Side-chain substitutions in a minibinder against EXOC6/Sec15

The binder covered a long, mostly helical surface on the Exocyst complex component EXOC6/Sec15 N-terminal domain-containing protein from Rhabditida. This surface combined a short polar loop with helices bearing aliphatic, aromatic and charged side chains, and the 72-residue minibinder lay against it with two helices.

Target sequence: MDKQSSESGIDTMHGSSDTGSSCYQSYTEMTAEQEFFLYELETTDSNSMGLVLRAIYDCGDVNKFTRALEHRIQQYNKNIERVCTFHYKEFVESMKVLLELRKQCDDIKNKSVTIDEEIQRESIDIAKKNQEILKYR

Starting binder: MSERAKELKAKAIEAHKENLEAQKEMQELMNSDDDDPDDFAERLAAIDKRQADALRKIKNSAIKFFAQLDAE

Predicted starting complex, target first:
Amino acid sequence: MDKQSSESGIDTMHGSSDTGSSCYQSYTEMTAEQEFFLYELETTDSNSMGLVLRAIYDCGDVNKFTRALEHRIQQYNKNIERVCTFHYKEFVESMKVLLELRKQCDDIKNKSVTIDEEIQRESIDIAKKNQEILKYR
Amino acid sequence: MSERAKELKAKAIEAHKENLEAQKEMQELMNSDDDDPDDFAERLAAIDKRQADALRKIKNSAIKFFAQLDAE
Repeated sequence: MDKQSSESGIDTMHGSSDTGSSCYQSYTEMTAEQEFFLYELETTDSNSMGLVLRAIYDCGDVNKFTRALEHRIQQYNKNIERVCTFHYKEFVESMKVLLELRKQCDDIKNKSVTIDEEIQRESIDIAKKNQEILKYR
Repeated sequence: MSERAKELKAKAIEAHKENLEAQKEMQELMNSDDDDPDDFAERLAAIDKRQADALRKIKNSAIKFFAQLDAE
């Protein structure tokens, strides 16, 4: 029985209007592996990039890495084409709204991380204080 | 690992830095008060091109690096 979390992503793709897009994605092999490699590129600092390249060579699939890069390059080229050839004013405004939403999501994530760190610090302080009390009992 | 392989790895790392810089430029553009739609669109396309060029450099350097490792 397949997990619901995987199928919930598919729910956004159940629209019948996207059937043609699904066929193109199937042919391009846009997969979780491609998303993983692109995620690694976005989250890896320059000091760790050499280790990522070595890991891809030793244990990964060099062709899948190359295809993921080509796919992202094509996405940028498509965006450039849209800006240059369509009514880009509305496209640009939509991009601003999406990036503002992303910024708000990042702010919420950062606040959540900060709160988690404060709770963890307070938990350690409480445990240390309790340990001191038990030591003198 | 050979000196050539180290050079190719360094080129991929440098291209990765260029990609990260372009990502930061995109954030700065989206946060800017640029109210000229034609200027904004031109700058957006330039940044997208910079990102595509950096990824192309990463790909080309990585392919050469992997080929050099195979030769070793």

Nothing here was measured in the laboratory; all structures and binding effects were computational predictions.

1. The first mutant combined K9→Y in helix 1 with F66→W in helix 2 and was predicted to bind more weakly than the starting design. The tryptophan kept the phenylalanine's contacts with target L53, I56, Y57 and V62, reached target F65 and hydrogen-bonded to the L53 backbone. The tyrosine settled against target G50, while binder I13 lost target M49. Neither substitution could be blamed separately, and both were dropped.

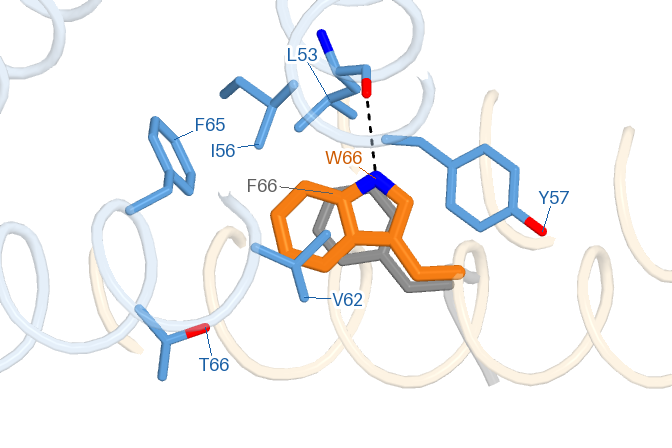
F66→W beside target L53, I56, Y57 and V62, with the old side chain gray, the new one orange and target residues blue. These views use one predicted model apiece and draw its polar contacts as dashes; the discussion ignores those that don't recur across predictions.

2. A41→M, in helix 2, was predicted to be strongly deleterious. The alanine had only grazed target V83, whereas methionine lay against target C84 and H87. The added contact did not explain the loss, though the site may have had little room for a long side chain. Alanine stayed.

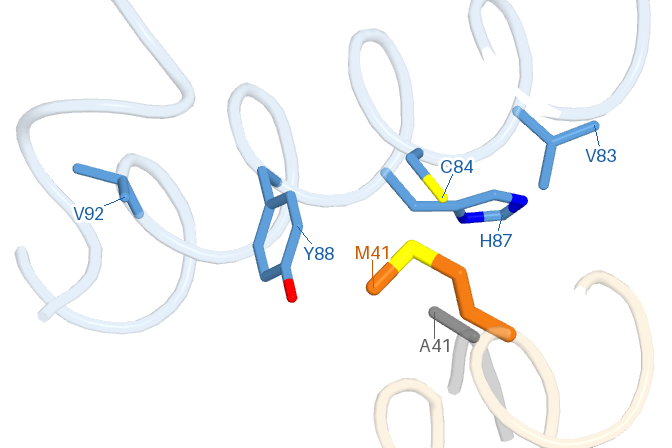
A41→M near target V83, C84 and H87.

3. With Q51→A in helix 2, predicted affinity increased, and this mutant became the running best. Alanine gave up the glutamine's hydrogen bond to target Y76 but still touched that residue. Binder Q23 now hydrogen-bonded to Y76, and binder H16 to target S46. The smaller side chain may have let the helices seat more comfortably.

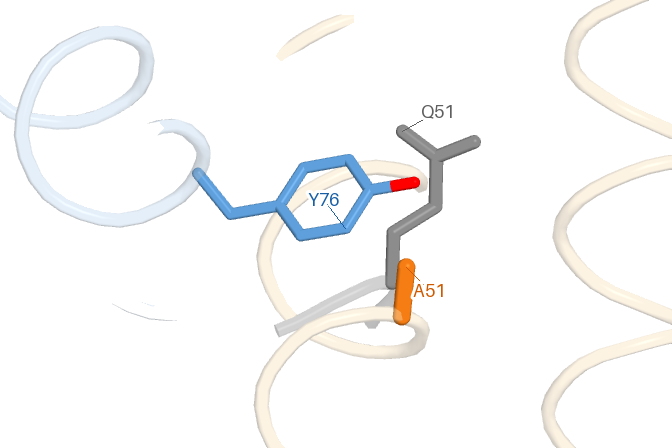
Q51→A next to target Y76.

4. The helix 2 pair D48→A and D70→E was predicted to bind far worse, and no reliable bound arrangement emerged. Binder D48 had rested on target Y76 and I80, while binder D70 had hydrogen-bonded to target Y57. Either trimming the first side chain or lengthening the second could have been responsible, and neither change was kept.

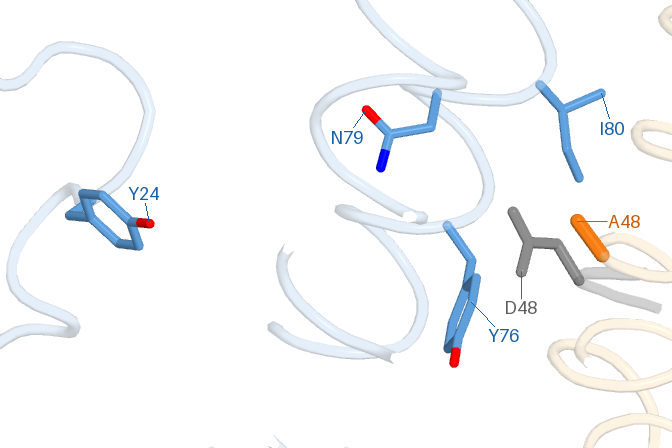
D48→A with target Y76, N79 and I80.

5. L20→I in helix 1 and A51→P in helix 2 sharply decreased predicted affinity and were discarded. Binder L20 had skimmed the target between L41 and S46, and binder A51 had touched target Y76, but the mutant could not be placed with confidence. Proline lacks the amide hydrogen that a helix needs, making it the likelier cause, although it was not tested alone.

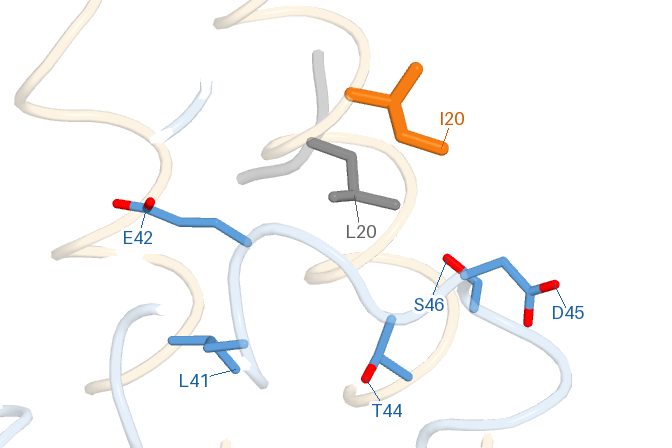
L20→I, laid onto the earlier design's pose, near target L41, E42, T44, D45 and S46.

6. K9→Y, this time alone, was predicted to bind much more weakly. The lysine had lain against target G50, and with tyrosine the binder's position became uncertain. No new contacts could be trusted to explain the loss, and lysine was retained.

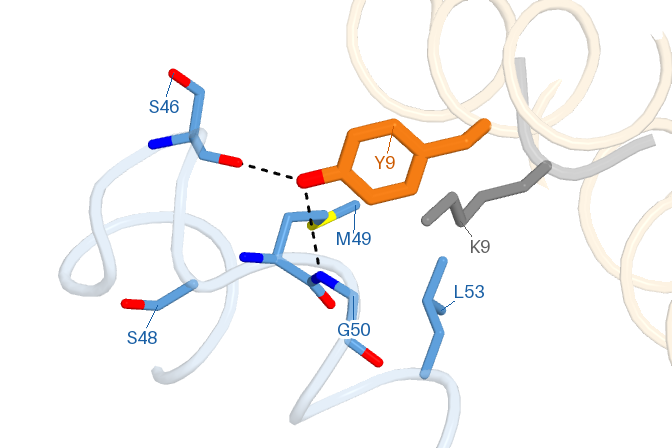
K9→Y near target M49, G50 and L53.

7. D48→Y was predicted to be beneficial and joined A51 in the running best. Tyrosine preserved the aspartate's contacts with target Y76 and I80 and extended to N79, while binder H16 gained packing against target S46. A broad, uncharged ring probably suited this partly hydrophobic patch better than a short carboxylate.

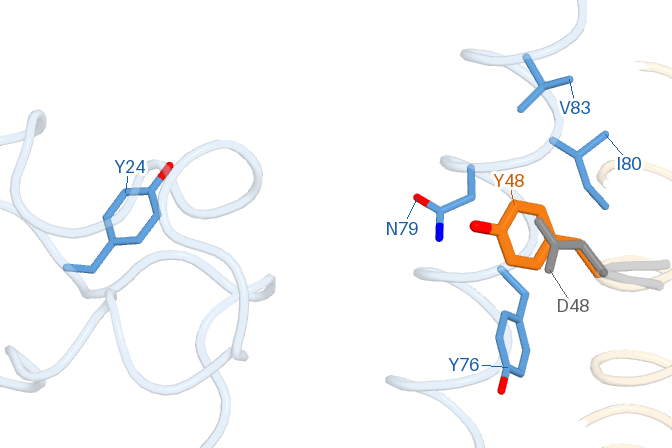
D48→Y among target Y76, N79, I80 and V83.

8. Together, L44→F and Y48→H in helix 2 were predicted to be neutral, so the running best stood. Phenylalanine added target N79 and M95 to the leucine's contacts with V83 and F91. Histidine covered the same target residues as the tyrosine and hydrogen-bonded to N79. Another ring thus seemed acceptable at position 48, unless opposing effects of the two substitutions had cancelled.

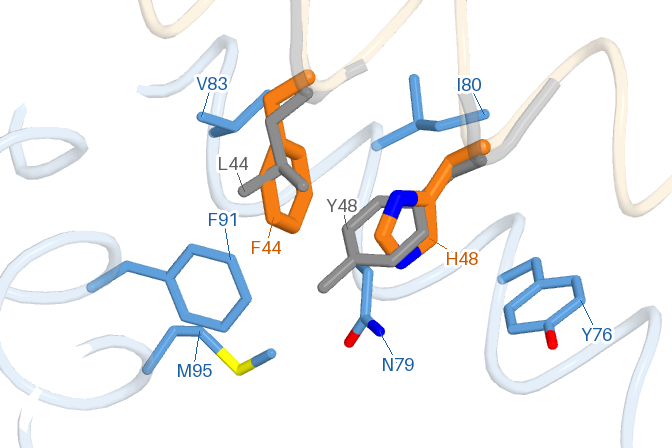
Y48→H and L44→F with target Y76, N79, I80, V83, F91 and M95.

9. A mutant carrying K9→Y and A51→K was predicted to bind worse and was set aside. The tyrosine hydrogen-bonded to the backbone of target G50 and reached L53, and the new lysine maintained contact with target Y76. However, binder I13 and H16 lost packing against target S46, and H16 exchanged packing on target L41 for T44. Helix 1 may have shifted unfavorably, though either substitution could have contributed.

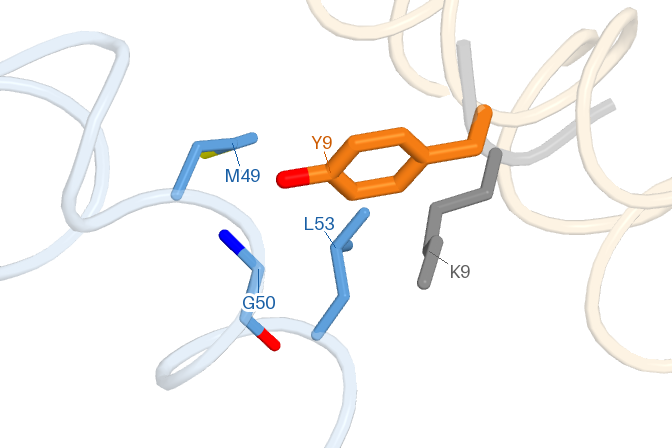
K9→Y beside target M49, G50 and L53.

10. Predicted affinity decreased with A45→D in helix 2, which was not adopted. Both side chains only brushed target I80, V83 and C84. Elsewhere, binder K49 gained target I80 and binder I58 lost target L41. A charge near this nonpolar patch may have shed water without finding a compensating partner.

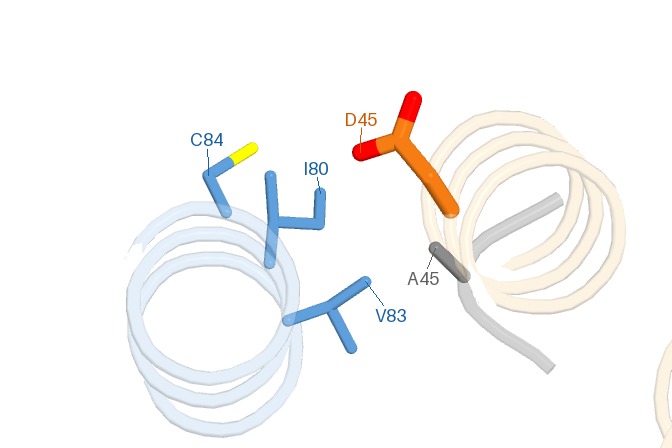
A45→D facing target I80, V83 and C84.

11. A62→V with F66→L, both in helix 2, was predicted to be highly deleterious and gave no dependable model of the complex. Binder A62 had lightly touched target L53 and F65, while binder F66 had covered target L53, I56, Y57 and V62. Losing that ring was a plausible cause, as was adding a β-branched valine, which helices accommodate poorly. Both were rejected.

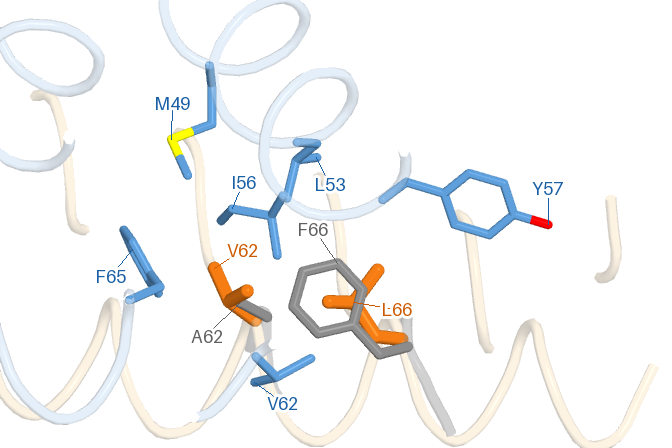
F66→L and A62→V with target L53, I56, Y57, V62 and F65.

12. M26→Y in helix 1 left predicted affinity about the same and was not carried forward. Methionine had made marginal contact with target Y76, whereas tyrosine met target D11, T12 and M13. These contacts lay outside the main site and apparently added little.

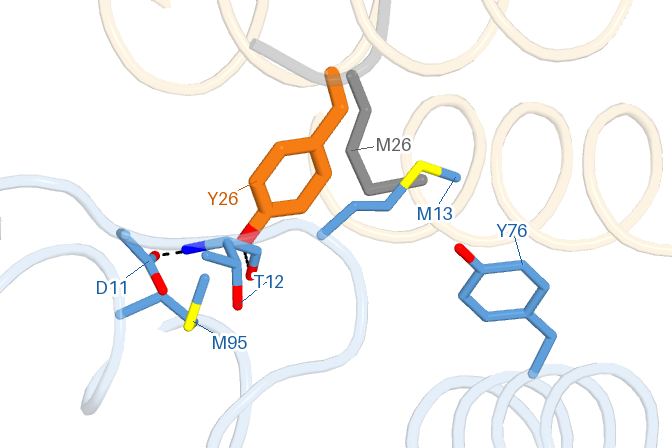
M26→Y with target D11, T12, M13 and Y76.

13. The helix 1 mutant I13→Q was predicted to bind about as well as the running best, which stayed in place. Isoleucine had rested against target S46 and M49; glutamine kept M49 and hydrogen-bonded to the S46 backbone. The polar contact seemed an even trade for the lost packing.

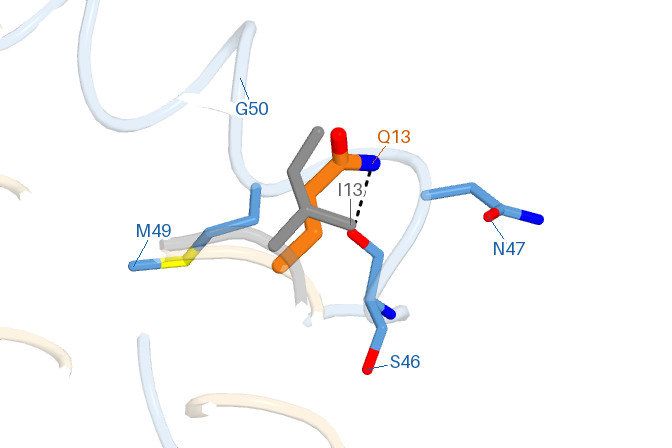
I13→Q next to target S46 and M49.

14. R56→P, within helix 2, was predicted to bind far more weakly. Proline still touched target I73, but the arginine's hydrogen bond to target N77 disappeared. On the other helix, binder K9 lost target G50 and binder H16 lost target S46, suggesting that a distorted backbone had disturbed the wider interface. Arginine was kept.

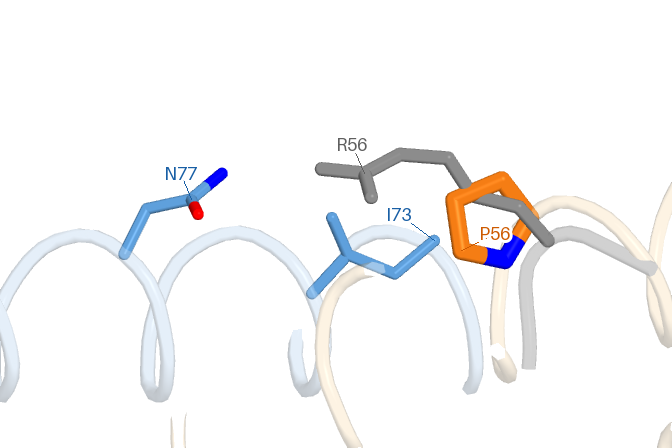
R56→P beside target I73 and N77.

15. Combining N19→F in helix 1 with A62→M in helix 2 gave a mutant predicted to bind more tightly, and it became the running best. The asparagine had lacked a steady partner, but phenylalanine reached target L41, E42 and Y76. Methionine replaced the alanine's glancing contacts with packing against target L53, I56 and T66. Filling these spaces apparently outweighed losses elsewhere, including the bond from binder H16 to the target T44 backbone, though each substitution's share was unknown.

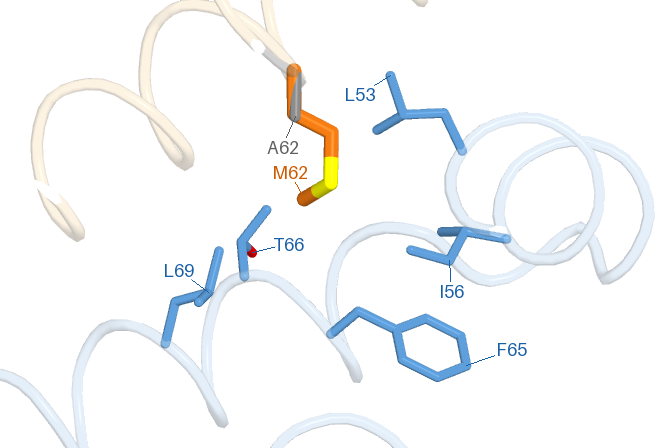
A62→M among target L53, I56 and T66.

16. H16→V in helix 1 caused a large decrease in predicted affinity and was discarded. Histidine had hydrogen-bonded to target S46 and the L41 backbone while resting against S46 and M49. A valine side chain cannot form such bonds, which may explain why no convincing binding mode was found.

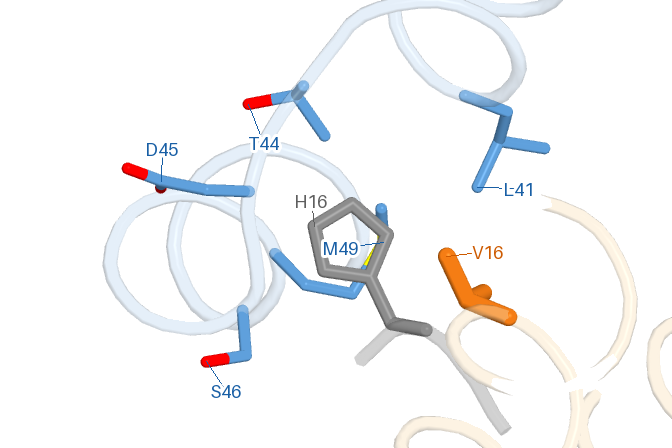
H16→V near target L41, S46 and M49.

17. M62→L was predicted to be deleterious, so methionine remained. Leucine held on to target L53 but lost I56 and T66. Binder F19 also lost target L41 and binder L55 lost target R72, although new contacts formed with target Y88 and F91. The longer, unbranched methionine probably reached across this patch more easily.

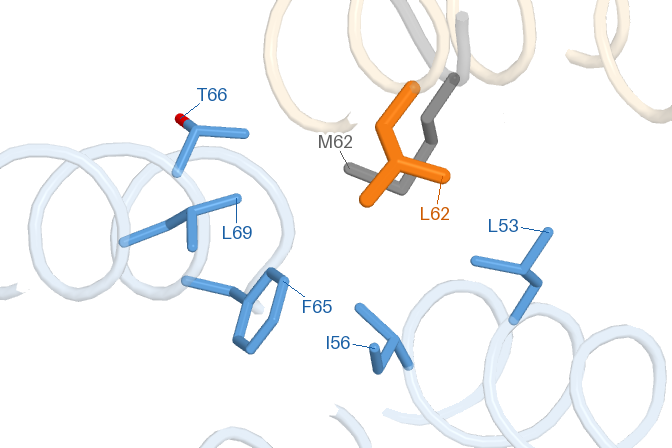
M62→L with target L53, I56 and T66.

The best design overall was mutant 15, which carried N19→F, D48→Y, Q51→A and A62→M. It was predicted to bind far better than the starting design, and its interface was modelled with confidence.

Final binder: MSERAKELKAKAIEAHKEFLEAQKEMQELMNSDDDDPDDFAERLAAIYKRAADALRKIKNSMIKFFAQLDAE

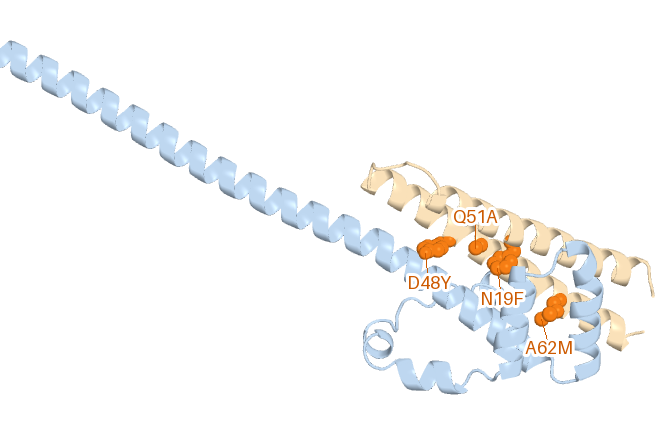
The whole final complex, with the target pale blue, the binder pale orange and the side chains that differ from the start as orange spheres.

The predictions favored a binder that surrounded target Y76 with a ring at position 48, a small alanine at 51 and a hydrogen-bonding Q23. An aromatic residue at 19 also fitted there, though it was introduced only alongside M62. Against target L53, I56 and their neighbors, they favored a long, flexible methionine at 62 and, less certainly, phenylalanine at 66. Near the target's polar loop, binder H16 supplied hydrogen bonds, while position 13 accepted isoleucine or glutamine. The final interface also included binder L55 against target I73, a salt bridge from binder K59 to target E70, and a hydrogen bond from binder D70 to target Y57.

The predictions argued against proline within the contacting stretch of helix 2, tyrosine at 9, valine at 16, methionine at 41 and aspartate at 45. Extra contacts alone, as seen at binder positions 26 and 44, were not enough to raise predicted affinity.